Engineer: The target is an HPt domain-containing protein from a viral metagenome, possibly just one domain of it. What is its site like?

Analyst: It is a mostly helical surface, with tyrosines and other hydrophobic side chains among charged ones. All structures and binding outcomes here are model predictions, not measurements.

Engineer: The target sequence is: MYSLNKYIFEEVCDNNMELYNDIMETIRCDYNEIIDKMAHELCIPEIRQLVHKLVGVILILEGKNYEIMYYLKLLLNIDKTATNLKHYQTYIKMITDYDKSFLGL

The starting nanobody, numbered sequentially, is: QVQLVESGGGLVQAGGSLRLSCAASGSIGKILEMGWYRQAPGKQREVVATSFKPGYTMYADSVKGRFTISRDNDKNTVDLQMNNLKPEDTADYYCRAEAGYEDGSLADYWGQGTQVTVSS

In silico complex, binder last:
């Protein structure tokens, strides 16, 4: 069961539930694909590509939550040095485990 | 305003132990990350150990199994237990915290550092 995203429902869909459901189904599909891919081993270019897509999804949904944005910032700033590469699994786990239900996800 | 206060550094022989402590004072927001970095003379500052929340910790490879980070969210403190110390652990150790505030802003805080010297 999904929580209602009030911003999308009220401001984007003008309180049209059918349009809201269609838009959210598309966004949830994109979100779930990103999350599924993040569960696999990734190289740095793949990580950066997925993080950019996820930032876009979060911003479209008005997800101005500083905690999830901080975790995404950590991934975007993963240095190409060997020291930082081993930390990405922890960052990915924090992002994938974070409860995003407040966005309708 | 907000200050990170470190303690516990000093001189110790190789194989010995030290415990570093750091406390955040003032009106710090929600701590998202708190941990320890170090900088040896002529080297770049590196992460030693850091904690994001219970169960989400990271360690530098060089300290795994020897160092243990622990965090008390009620007191806004982070400790680093350093066992089986080696001369290459000699460095200035810095506490760092990243905090979020209700207005959506993030703030990054660093302590003044505490010196750890490991003699052979």
């Amino acid at each position: 069961m999904y929580s209602l995203n009030k911003y999308i429902f009220e401001e984007v869909c003008d309180n049209n539930m059918e349009l809201y459901n269609d838009i959210m189904e598309t966004i949830r599909c994109d979100y779930n694909e990103i999350i599924d891919k993040m569960a696999h081993e990734l190289c740095i270019p793949e990580i950066r590509q997925l993080v950019h897509k996820l930032v876009g999804v979060i911003l479209i949904l008005e997800g101005k939550n500083y905690e999830i944005m901080y975790y995404l910032k950590l991934l975007l700033n993963i240095d190409k040095t060997a020291t930082n590469l081993k930390h990405y699994q922890t960052y990915i786990k924090m992002i994938t485990d974070y409860d995003k239900s407040f966005l309708g996800l | 305003q907000v200050q990170l206060v470190e303690s516990g550094g000093g001189l110790v022989q190789a194989g010995g132990s030290l415990r570093l402590s750091c406390a955040a004072s003032g009106s710090i927001g929600k701590i998202l990350e708190m941990g320890w970095y170090r900088q040896a003379p002529g080297k770049q500052r590196e992460v030693v150990a850091t904690s994001f929340k219970p169960g989400y910790t990271m360690y530098a490879d060089s300290v795994k199994g020897r160092f243990t980070i622990s965090r008390d969210n009620d007191k806004n403190t982070v400790d680093l237990q350093m066992n089986n110390l080696k001369p290459e652990d000699t460095a200035d150790y810095y506490c760092r915290a990243e905090a979020g505030y209700e207005d959506g802003s993030l703030a990054d805080y660093w302590g003044q550092g505490t010196q750890v010297t490991v003699s052979s």

Mutations are always in the binder, and the template is the best design so far. What does T57D/G100I do?

Analyst: T57 in CDR2 has no stable contact, and G100 in CDR3 grazes target Y66. The mutant underperforms badly in silico, with no reliable pose. The old contacts don't explain this, though replacing glycine may restrict the loop.

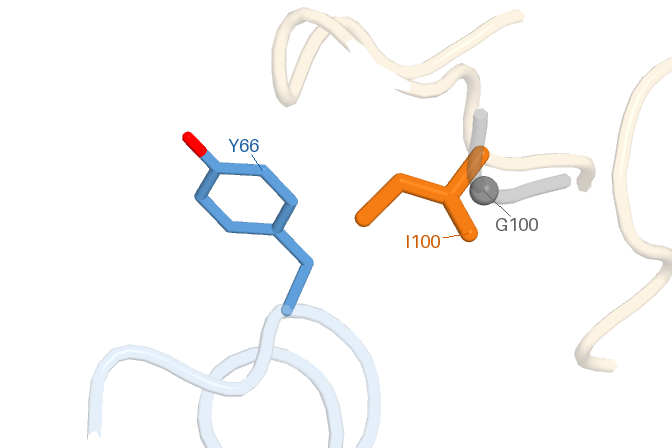
G100I beside target Y66, with the old side chain gray, the new one orange and target residues blue. Here and below, any dashes link polar atoms that lie close in one sampled model; a bond that most other predictions lack is treated as absent in the text.

Engineer: What about M58V/Y59F/Y101H?

Analyst: In CDR2, M58 lies against target H87, T90 and Y91, while Y59 has no lasting contact. Y101 in CDR3 brushes target Y66. In silico the mutant roughly matches the template, which stays. V58 keeps only H87, F59 grazes that histidine, and H101 still brushes Y66, so reduced packing seems tolerable in this combination.

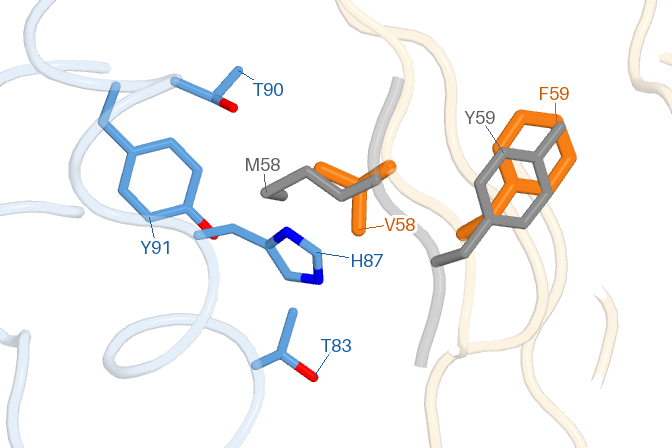
M58V and Y59F with target T83, H87, T90 and Y91.

Engineer: And F52S/G100L?

Analyst: F52 in CDR2 nestles among target Y70, L74, Y91 and M94, and G100 skims Y66. This pair heavily underperforms in silico and yields no dependable pose. Serine probably leaves that hydrophobic patch unfilled, but the glycine change could contribute.

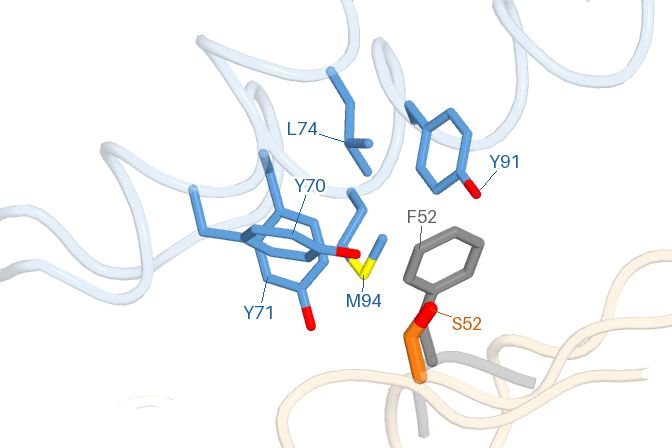
F52S with target Y70, Y71, L74, Y91 and M94.

Engineer: How does R96Y/L106D fare?

Analyst: Both sit in CDR3: R96 hydrogen-bonds to target Y70, and L106 rests on Y66 and Y70. The mutant underperforms by a wide margin in silico. No convincing pose emerges, perhaps because it gives up arginine's bond and puts a charge against aromatic rings.

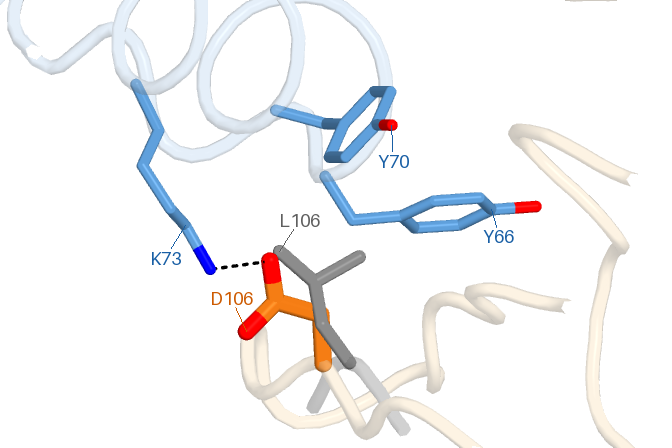
L106D with target Y66, Y70 and K73.

Engineer: What happens with Y56D/L106I?

Analyst: Y56 in CDR2 lies on target K93 and M94 and hydrogen-bonds to D97, while L106 covers the two tyrosines. In silico it underperforms severely, with its placement uncertain. Aspartate could be repelled by D97, and isoleucine's branching may fit differently.

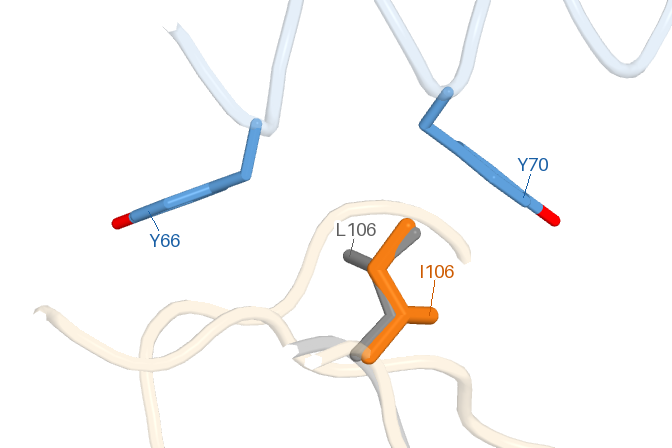
L106I laid onto the template's pose, with target Y66 and Y70.

Engineer: And E33Y/T57Y?

Analyst: E33 in CDR1 touches and hydrogen-bonds to target Y70, while T57 has no steady partner. The pair greatly underperforms in silico, lacking a trustworthy pose. A bulky ring at 33 may crowd Y70, though neither mutation is isolated.

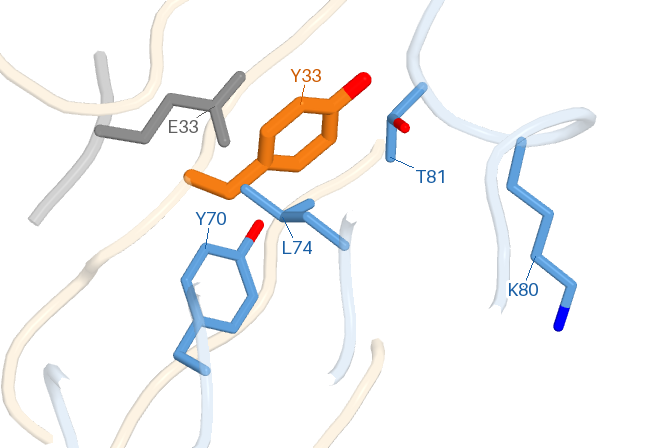
E33Y with target Y70, L74, K80 and T81.

Engineer: What about Y56D/D108S?

Analyst: Y56 holds target K93, M94 and D97, while D108 in CDR3 has no regular contact. The mutant underperforms in silico, and the pose shifts. D56 retains only M94. Binder L32 leaves target Y66 and E67, E33 trades its bond to Y70 for bonds to H87 and Y91, and F52 gains H87. Losing the tyrosine plausibly loosens an anchor.

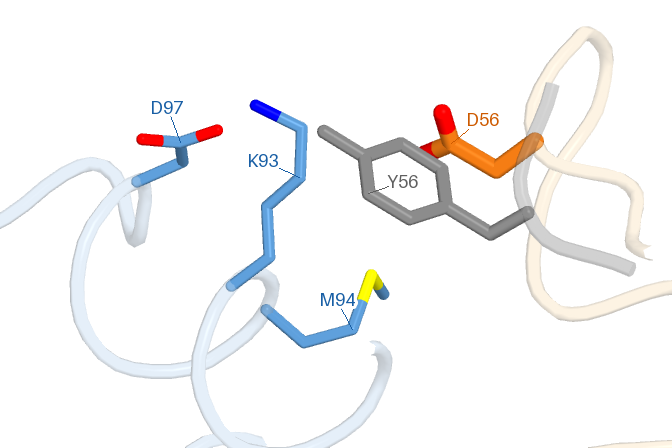
Y56D with target K93, M94 and D97.

Engineer: What does M58L/G104N do?

Analyst: M58 contacts target H87, T90 and Y91, and G104 in CDR3 just reaches Y66. This mutant outperforms in silico and becomes the template. L58 keeps all three partners. N104 hydrogen-bonds to the backbone of target K64 and Y66 and leans on N65. Its amide plausibly fastens CDR3 to that loop, although leucine may share the credit.

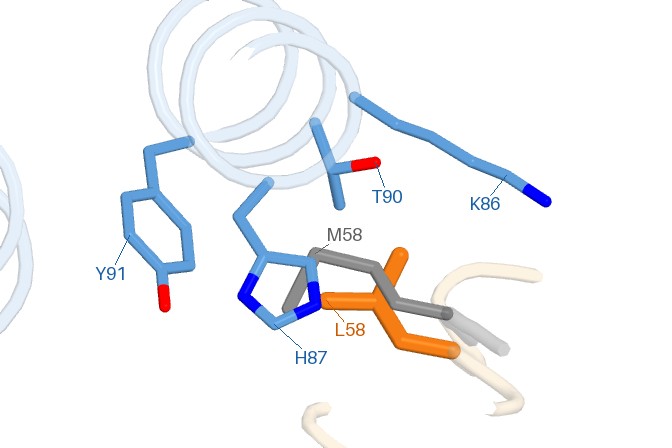
M58L with target K86, H87, T90 and Y91.

Engineer: How about K30F/L32I/K53V?

Analyst: In CDR1, K30 forms a salt bridge with target E67, and L32 touches Y66, E67 and Y70. K53 in CDR2 rests on M94. In silico the trio underperforms drastically, without a credible pose. One possible cause is that E67 loses its charged partner.

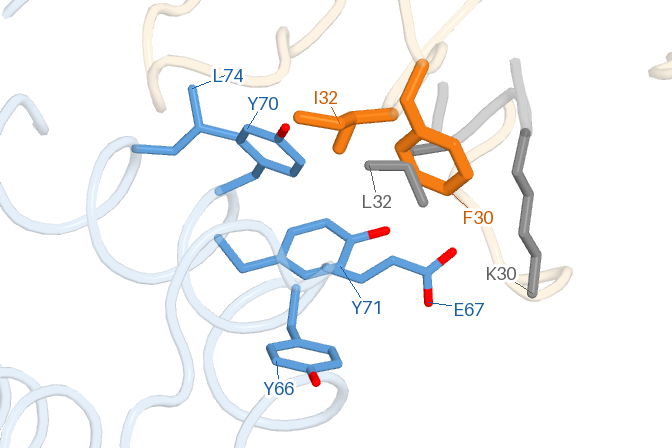
L32I and K30F with target Y66, E67, Y70, Y71 and L74.

Engineer: And Y56N/R96L/G100A?

Analyst: Y56 bonds to target D97 and covers K93 and M94, R96 bonds to Y70, and G100 grazes Y66. The mutant falls far short in silico, underperforming with no reliable pose. Asparagine lacks tyrosine's reach and leucine's side chain cannot hydrogen-bond, so two anchors may go at once.

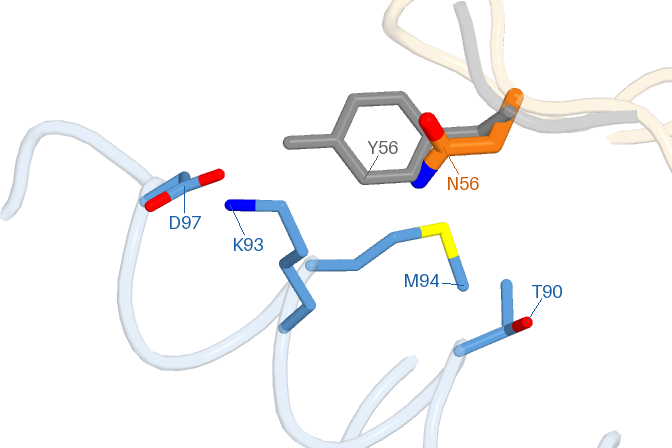
Y56N laid onto the template's pose, with target T90, K93, M94 and D97.

Engineer: What comes of Y56R/L106G?

Analyst: Y56 sits by target K93, M94 and D97, and L106 against Y66 and Y70. It underperforms sharply in silico, and its pose is doubtful. Arginine could pair with D97 but would also approach K93, while glycine strips away leucine's hydrophobic surface.

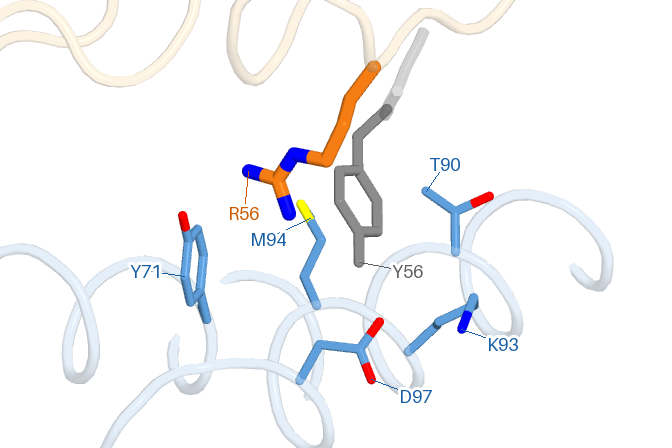
Y56R laid onto the template's pose, with target Y71, T90, K93, M94 and D97.

Engineer: What about E33Q/L58V?

Analyst: E33 bonds to target Y70, and L58 spans H87, T90 and Y91. In silico this mutant underperforms by a long way. Yet Q33 keeps its bond and packing, and binder E98 adds a bond to Y70. V58 reaches only H87, but valine was tolerated earlier, so the contacts don't fully explain the drop. The lost charge at 33 may matter.

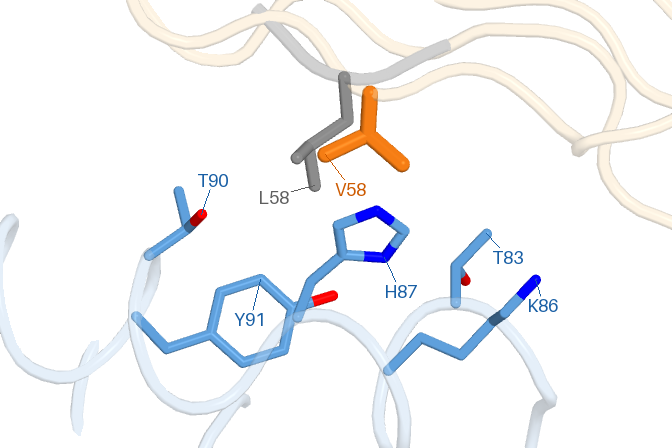
L58V with target T83, K86, H87, T90 and Y91.

Engineer: And L32H/E33I?

Analyst: L32 lies across target Y66, E67 and Y70, with E33 bonded to Y70. The pair underperforms badly in silico, giving no dependable pose. Histidine may be too polar here, and isoleucine cannot replace the hydrogen bond.

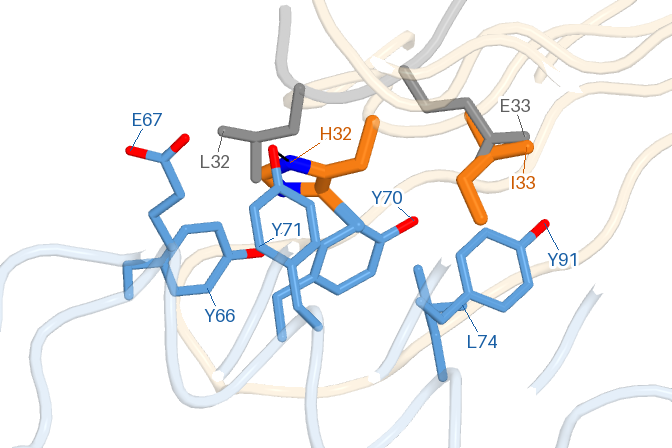
L32H and E33I with target Y66, E67, Y70, Y71, L74 and Y91.

Engineer: How does Y56D/L106F do?

Analyst: Y56 engages target K93, M94 and D97, and L106 meets Y66 and Y70. In silico it greatly underperforms, with no settled placement. Phenylalanine may be too bulky, but every Y56D mutant has lost ground, so it cannot be singled out.

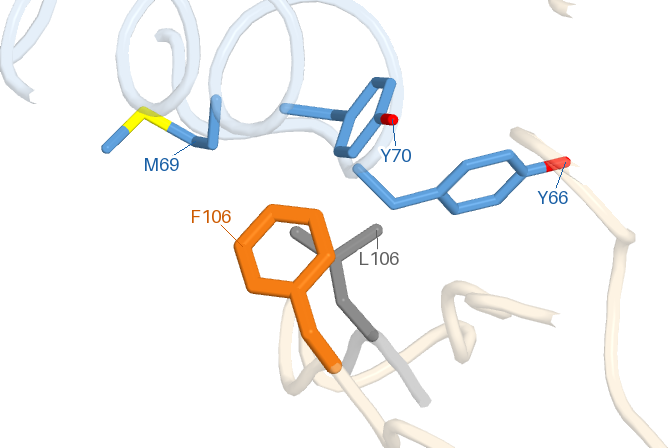
L106F with target Y66, M69 and Y70.

Engineer: What about L32I/K53V/P54R?

Analyst: L32 touches target Y66, E67 and Y70, K53 touches M94, and P54 in CDR2 has no stable partner. The trio outperforms in silico and is the new template. I32 adds Y71, V53 skims E67 and Y71, and R54 packs against E67 and Y98, forming a salt bridge with E67. Binder Y56 gains T90 while F52 loses Y91. L32I/K53V fared poorly alongside K30F, so a positive partner for E67 may be important.

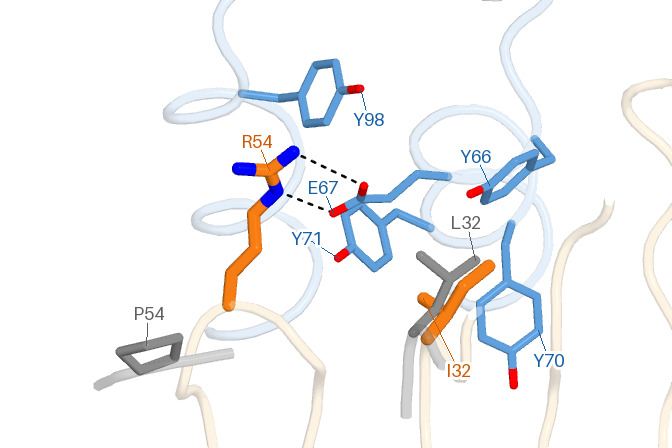
L32I and P54R with target Y66, E67, Y70, Y71 and Y98.

Engineer: And K30F/D108S?

Analyst: K30 now only brushes target Y66, and D108 has no steady contact. In silico this mutant outperforms the template and replaces it. F30 packs against Y66, while S108 stays free. Binder E102 gains a salt bridge to target K64, and N104 adds packing on K64 and a bond to the G63 backbone. R54 loses packing on E67 but keeps its salt bridge, which may be why K30 is now dispensable.

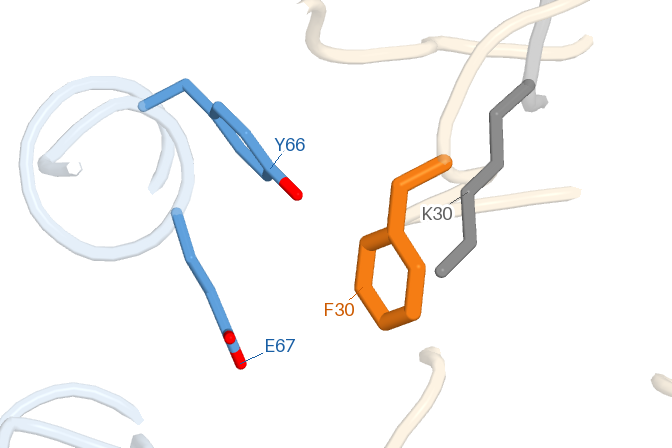
K30F with target Y66 and E67.

Engineer: Which design is best overall?

Analyst: That one, carrying K30F/L32I/K53V/P54R/M58L/G104N/D108S. It far outperforms the start in silico, with a confidently predicted interface: QVQLVESGGGLVQAGGSLRLSCAASGSIGFIIEMGWYRQAPGKQREVVATSFVRGYTLYADSVKGRFTISRDNDKNTVDLQMNNLKPEDTADYYCRAEAGYEDNSLASYWGQGTQVTVSS

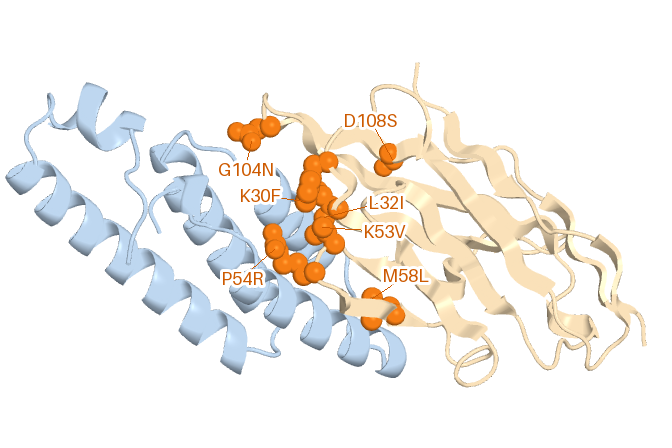
The final complex, with the target pale blue, the binder pale orange and side chains that differ from the start as orange spheres.

Engineer: So what does this target want from a binder?

Analyst: The predictions favor hydrophobic cover for target Y66 and Y70, from binder F30, I32 and L106, with E33 and R96 hydrogen-bonding to Y70. They favor aromatics at 52, against target Y71, L74 and M94, and at 56, where tyrosine also bonds to D97. Leucine at 58 spans target H87, T90 and Y91.

Polar contacts complete the interface: binder R54 with target E67, E102 with target K64, framework D61 with target K86, and N104 with the target's backbone.

They argue against leaving target E67 without a positive partner, and against replacing binder E33, F52, Y56, R96, G100 or L106. Every mutation came in a combination, so these individual preferences remain inferences.